# Fitting a nanobody to a four-helix bundle

An arginine, with its long side chain and positively charged tip, sits where a short loop joins a helix in our target, a four-helix bundle protein from Cytophagales. The binder is a nanobody (VHH) of 123 residues.

Target sequence: MPNYSNLQEKAINFAIQIKDLNHLLKFKKEFVIADQIFRSSTSVGANIWEAKYSESRNDLIHKYAISLKEINETLFWLDLLFKSQVISLEQYQILFEKGEEILKILITIIKKLKGI

Starting binder: QVQLQESGGGLVQAGSSLRLACAATGSISTIFLMGWYRQAPGKQRGMVAIIYGRGSTEYADSVKGRFTISRDNAKNTVYLQMNSLKPEDTATYYCHAFAEVYDGSSFDVGDYWGQGTQVTVSS

All structures and binding effects here are computed predictions, not experimental findings. Residues are numbered sequentially along each chain, without an antibody numbering scheme. Mutations are always in the binder, and each variant is compared with the template, the best design so far.

## The three CDR loops

Problem 1. Do the CDR3 mutations E100S, Y102L and F107Y make a better binder than the starting template?

Solution. No, they are predicted to make a poorer one. They remove a charge and an aromatic ring and add a hydroxyl at 107. Neither design can be placed reliably on the target, so contacts cannot explain the loss.

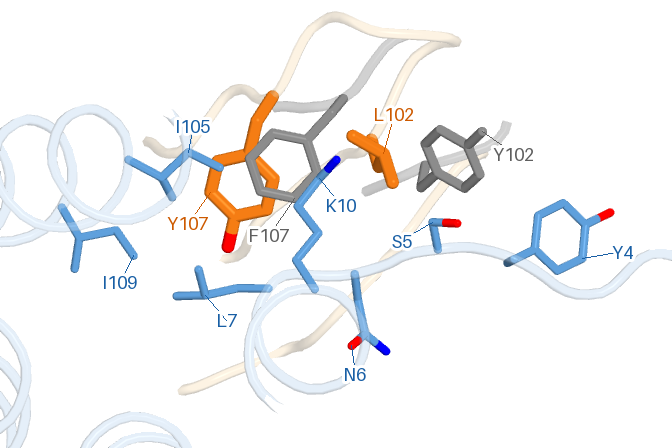
F107Y and Y102L near target N6, L7 and I105, with old side chains gray, new ones orange and target residues blue. Here and below, any dashes link polar atoms that lie close in one sampled model; the text follows the consensus of the predictions, so the two can differ.

Problem 2. If the template acquires T30F in CDR1 and Y52F in CDR2, which way does binding move?

Solution. Downward, by prediction. Both mutations give up a hydroxyl and make the loops more hydrophobic, but no dependable binding orientation emerges.

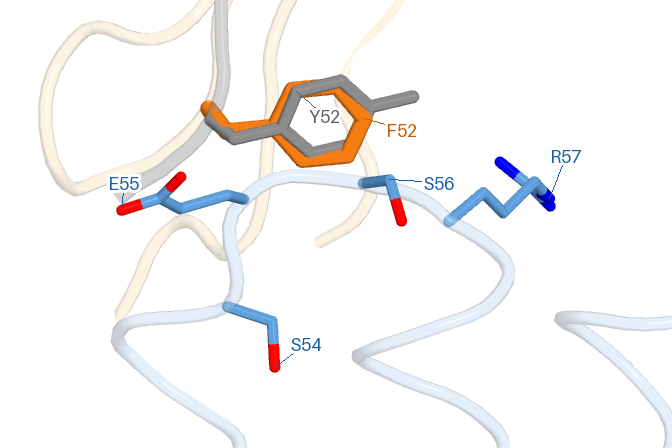
Y52F beside target S54, E55, S56 and R57.

Problem 3. Would a variant with F32Y, S56M and Y102F bind better or worse than the template?

Solution. Worse, as modelled. CDR1 gains a hydroxyl, CDR3 loses one, and CDR2 receives a flexible nonpolar chain. Their separate effects are unknown.

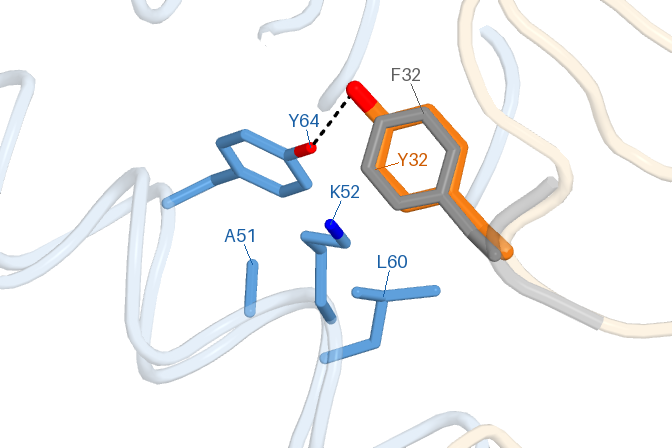
F32Y with target A51, K52, L60 and Y64.

Problem 4. Are S56Y and F107W together predicted to strengthen or weaken binding?

Solution. They are predicted to weaken it. Extra aromatic surface in CDR2 and CDR3 still leaves the binder's placement uncertain.

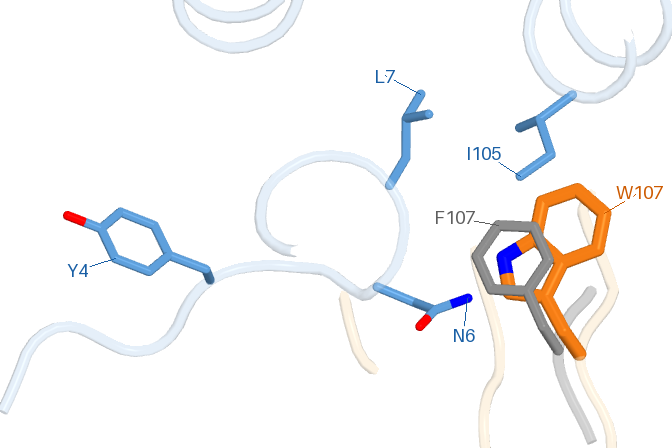
F107W near target Y4, N6, L7 and I105.

Problem 5. What impact do S29A and D108E have on binding strength?

Solution. Computed binding strength decreases. The chemical changes are modest, a hydroxyl removed from CDR1 and an acid lengthened in CDR3, and no reliable contacts account for the drop.

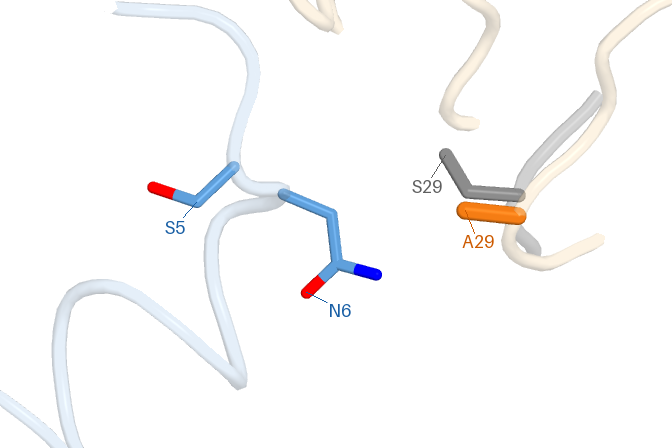
S29A beside target S5 and N6.

Problem 6. Is the version with Y52W and Y102S a better binder than the template?

Solution. No, it is expected to be poorer. CDR2 gets a larger ring while CDR3 loses one, and the complex remains unresolved.

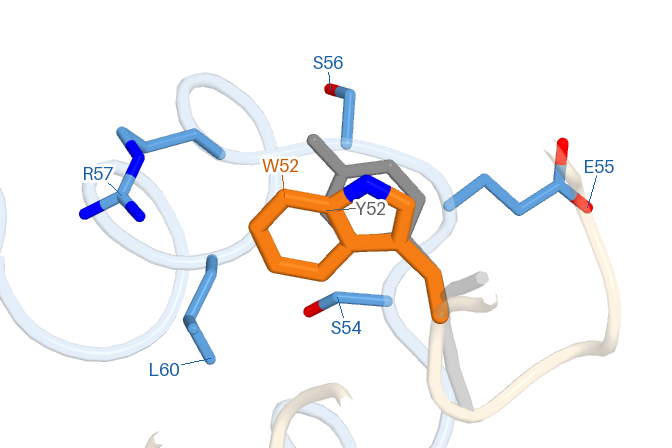
Y52W with target E55, S56, R57 and L60.

Problem 7. Suppose the template takes on T30G and V109A: where does binding go?

Solution. The prediction points down. Both mutations trim branched side chains, in CDR1 and CDR3 respectively. That may cost packing surface or loop rigidity, though there is no trustworthy structure to check.

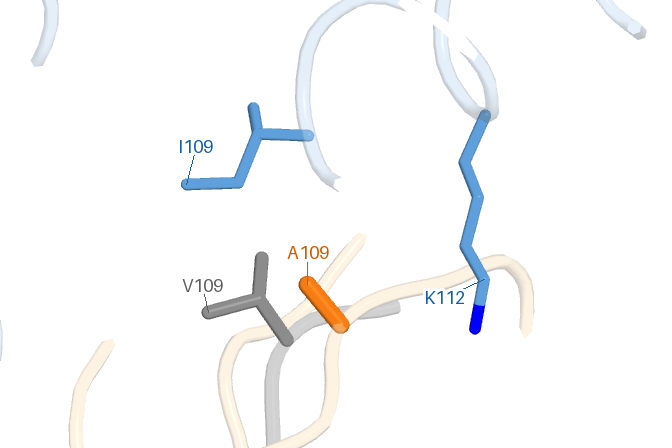
V109A near target I109 and K112.

Problem 8. Would S29H, Y52H and S56H make the template bind better or worse?

Solution. Worse, according to the prediction. Histidines in CDR1 and CDR2 offer rings that can donate or accept hydrogen bonds, yet the binder finds no well-defined fit.

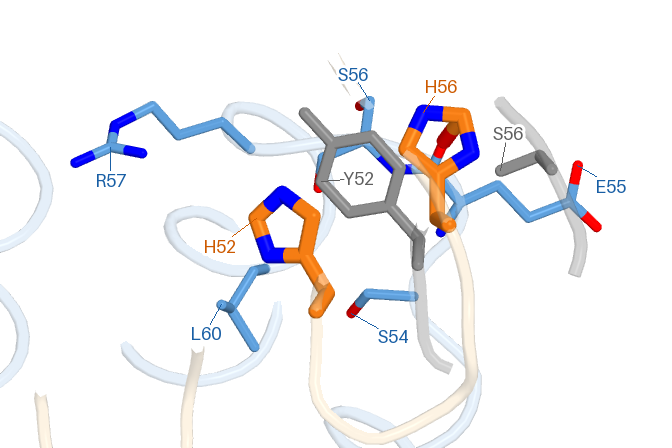
Binder Y52H and S56H beside target S54, E55, S56 and R57.

## The later stretch of CDR3, alongside CDR1

Problem 9. Should we expect T30D and G110L to strengthen or weaken binding?

Solution. They are predicted to weaken it. CDR1 gains a negative charge, and CDR3 exchanges a flexible glycine for a bulky leucine. With the placement unsettled, the cause stays open.

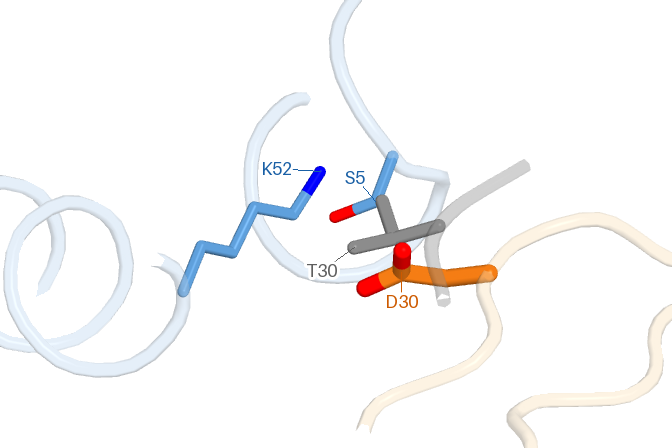
T30D near target S5 and K52.

Problem 10. How do F107Y and V109T affect binding strength?

Solution. Modelled binding strength falls. Each mutation puts a hydroxyl on a nonpolar CDR3 side chain. Polarity may be unwelcome here, but no dependable contacts confirm this. The starting design is still the template.

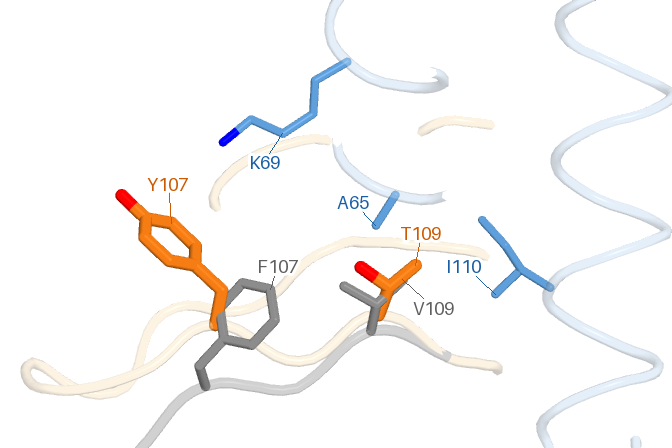
F107Y and V109T with target A65, K69 and I110, the old binder overlaid on the variant's pose.

Problem 11. Does combining F107W with V109I give a better binder than the template?

Solution. Yes, it is predicted to be far better, and it becomes the template. The previously unplaced binder now has a defined position. Its W107 rests against target N6 and I105, while binder I109 packs against the target's own I109 and forms a backbone hydrogen bond to target K112.

Both side chains grow, plausibly helping them reach the isoleucines on the target helix. Neither mutation is tested alone, although variant 4 shows that F107W does not guarantee a gain.

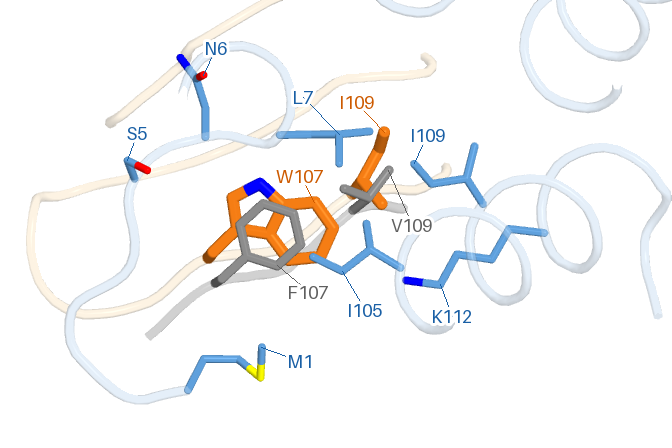
F107W and V109I among target N6, L7, I105, I109 and K112.

Problem 12. If the template acquires S29I, S106G and W107F, in which direction does binding move?

Solution. Upward, by prediction, and all three are carried forward. The restored F107 lies against target S5 and N6, whereas tryptophan reaches N6 and I105. Binder position 29 only grazes target N6 before and after, and G106 brushes target N3, where serine has no lasting contact.

Elsewhere, binder G53 gains a hydrogen bond with target S54, backbone to backbone, and binder F98 settles against target L60 and I109. Glycine's flexibility may let the binder seat differently, but the credit cannot be divided. Tryptophan at 107 is evidently dispensable in this setting.

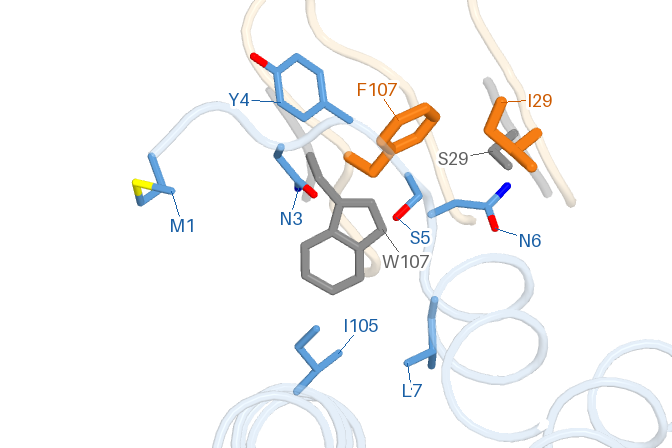
W107F and S29I near target N3, S5, N6 and I105.

Problem 13. Would the variant with S105G, G106S and I109V bind better or worse than the template?

Solution. Far worse, as computed, so it is set aside. It no longer docks convincingly. In the template, S105 and G106 merely skim target N3, whereas binder I109 contacts target L7 and I109 and hydrogen-bonds through its backbone to target K112.

Valine is one carbon smaller and may fill that space poorly. Moving the glycine could also alter the loop, although variant 11 docks with serine at 106.

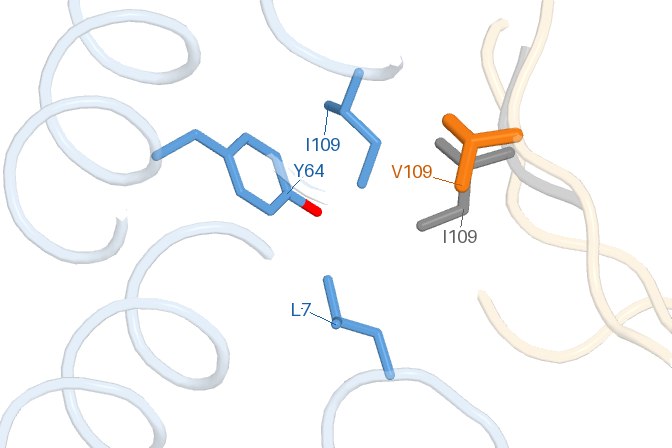
Binder I109V with target L7, Y64 and I109.

Problem 14. Is pairing F32Y with S105G predicted to strengthen or weaken binding?

Solution. It is predicted to weaken it, and the template stays. In CDR1, Y32 keeps phenylalanine's contacts with target A51, K52 and L60, and adds packing and a hydrogen bond with target Y64. However, binder F98 loses target L60, and position 105 loses its faint contact with target N3.

The new hydrogen bond may come at the expense of neighboring packing. Since this variant still docks with S105G, suspicion also grows that I109V drives the loss in variant 13.

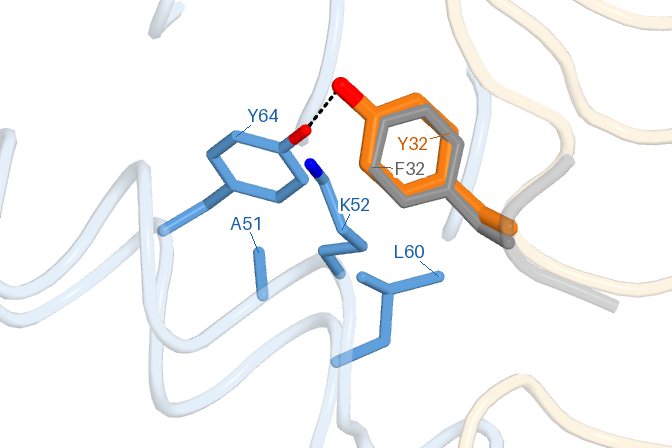
F32Y beside target A51, K52, L60 and Y64.

Problem 15. What do G106R and F107E do to binding strength?

Solution. Predicted strength drops sharply, and neither is kept. The template's G106 lightly touches target N3 and its F107 covers target S5 and N6, while the variant has no reliable placement. Glutamate probably cannot replace a flat ring against this loop, and arginine may restrict a bend that glycine allows.

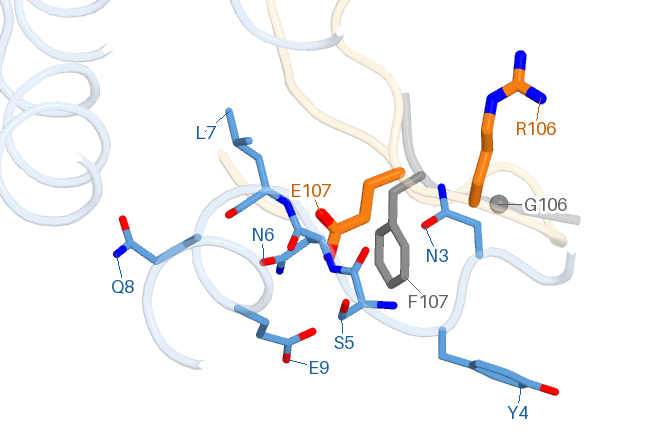
F107E and G106R near target N3, S5, N6 and E9, with the variant overlaid on the template's pose.

## Around target R57, L60 and K112

Problem 16. Is the version with L33E and D111W a better binder than the template?

Solution. Yes, it is modelled as better and becomes the template. In CDR1, L33 makes only glancing contact with target R57 and L60, whereas E33 forms a salt bridge with R57. In CDR3, D111 scarcely reaches target R57 and K112, whereas W111 packs against both, along with target L113, and hydrogen-bonds to the K112 backbone. Binder framework residue Y37 also gains a hydrogen bond to target R57.

The pair illustrates two ways to engage a basic residue: an acid can meet its charged tip, and a broad ring can lie along its side chain. Either or both may produce the gain.

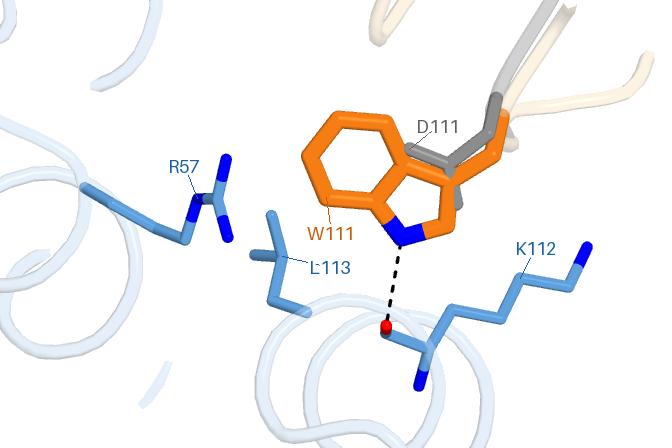
D111W with target R57, K112 and L113.

Problem 17. Were the template to acquire G53S and F98W, which way would binding move?

Solution. Steeply downward, by prediction, so the template is retained. Its G53 in CDR2 pairs backbones with target S54, and its F98 in CDR3 sits against target L60, I109 and L113. The variant loses any clear docking position. Serine may disturb the close backbone approach, or tryptophan may be too large for the hydrophobic patch.

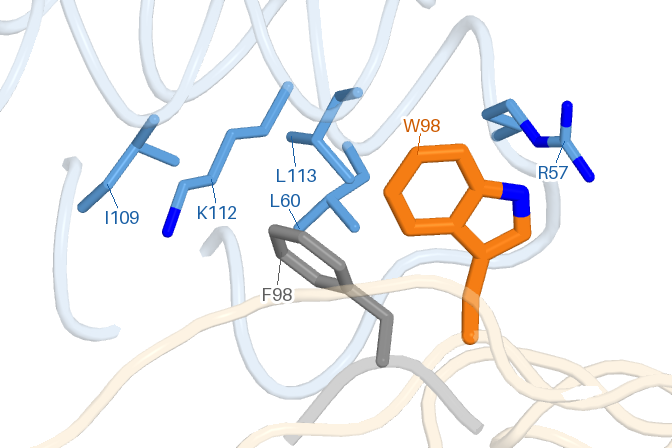
F98W among target R57, L60, I109 and L113.

Problem 18. Would a variant with F98D and F107M bind better or worse than the template?

Solution. Much worse, as modelled, and it is discarded. The template's F98 covers target L60, I109 and L113, and its F107 lies along target Y4, S5 and N6. Without these rings, the binder cannot be placed with confidence. Burying aspartate among nonpolar residues is probably costly, although methionine at 107 may share the blame.

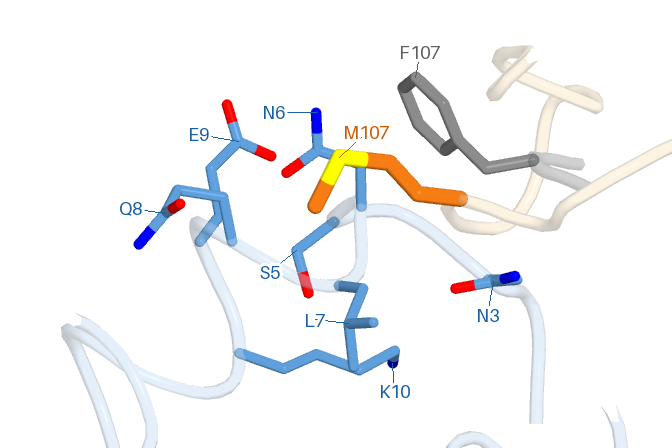
F107M near target S5, N6 and L7, with the variant overlaid on the template's pose.

Problem 19. What is the impact of I29S and W111D on binding strength?

Solution. Computed strength decreases greatly, so both reversions are rejected. Binder position 29 just brushes target N6 either way. D111 keeps only a faint contact with target R57, giving up tryptophan's packing and its hydrogen bond to the target backbone. Binder Y37 also loses its bond to target R57, F98 loses target I109, and F107 loses target S5.

New contacts do not compensate, although binder R54 forms a salt bridge with target E55 and binder F107 reaches target I105. The pattern points to W111D as the likelier cause, without isolating it.

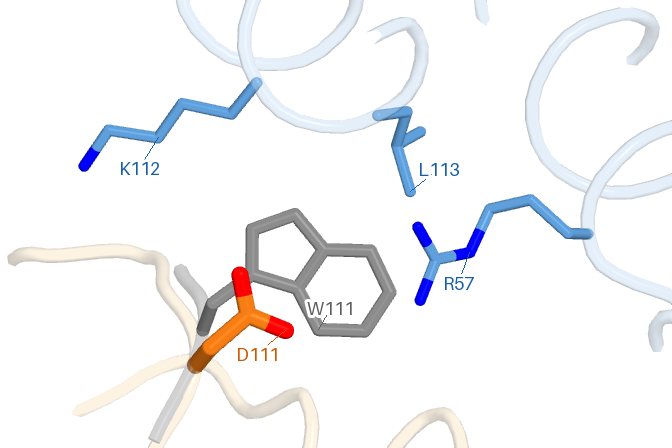
W111D beside target R57, K112 and L113.

## The whole interface

The best design is variant 16, predicted to bind far better than the start and with a confidently modelled interface. It carries S29I, L33E, S106G, V109I and D111W.

Final binder: QVQLQESGGGLVQAGSSLRLACAATGSIITIFEMGWYRQAPGKQRGMVAIIYGRGSTEYADSVKGRFTISRDNAKNTVYLQMNSLKPEDTATYYCHAFAEVYDGSGFDIGWYWGQGTQVTVSS

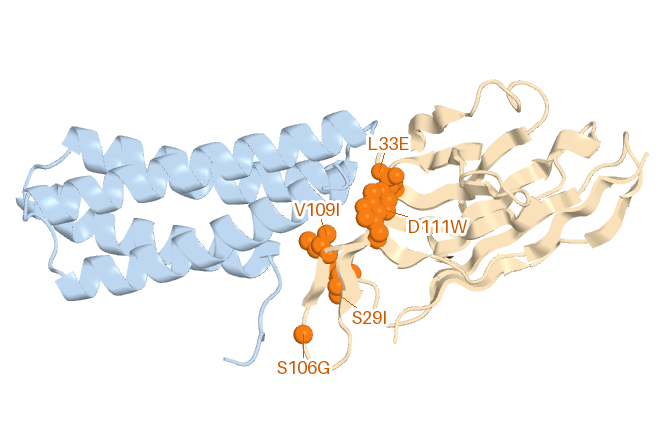
The final complex, with the target pale blue, the binder pale orange and side chains that differ from the start as orange spheres.

The predictions favor a hydrophobic CDR3 surface against the target helices. That means phenylalanine at 98 for target L60, I109 and L113, isoleucine at 109 for target L7 and I109, and tryptophan at 111 for target R57, K112 and L113. They also favor a ring at 107, where phenylalanine suffices, against the target's N-terminal loop. In CDR1, F32 extends the packing to target A51, K52 and L60.

Polar partners complete the favored interface. Binder E33 and Y37 engage target R57, and binder D108 forms a salt bridge with target K112. In CDR2, Y52 lies across target E55, S56 and R57, while the backbones of G53 and R54 bond to that of target S54.

Because the mutations come in groups, the cautions are inferences. The predictions disfavor variants that put an acid at binder position 98, 107 or 111, shrink 109, or enlarge 53 and 98. They favor preserving the existing packing over trading it for an extra hydrogen bond or salt bridge.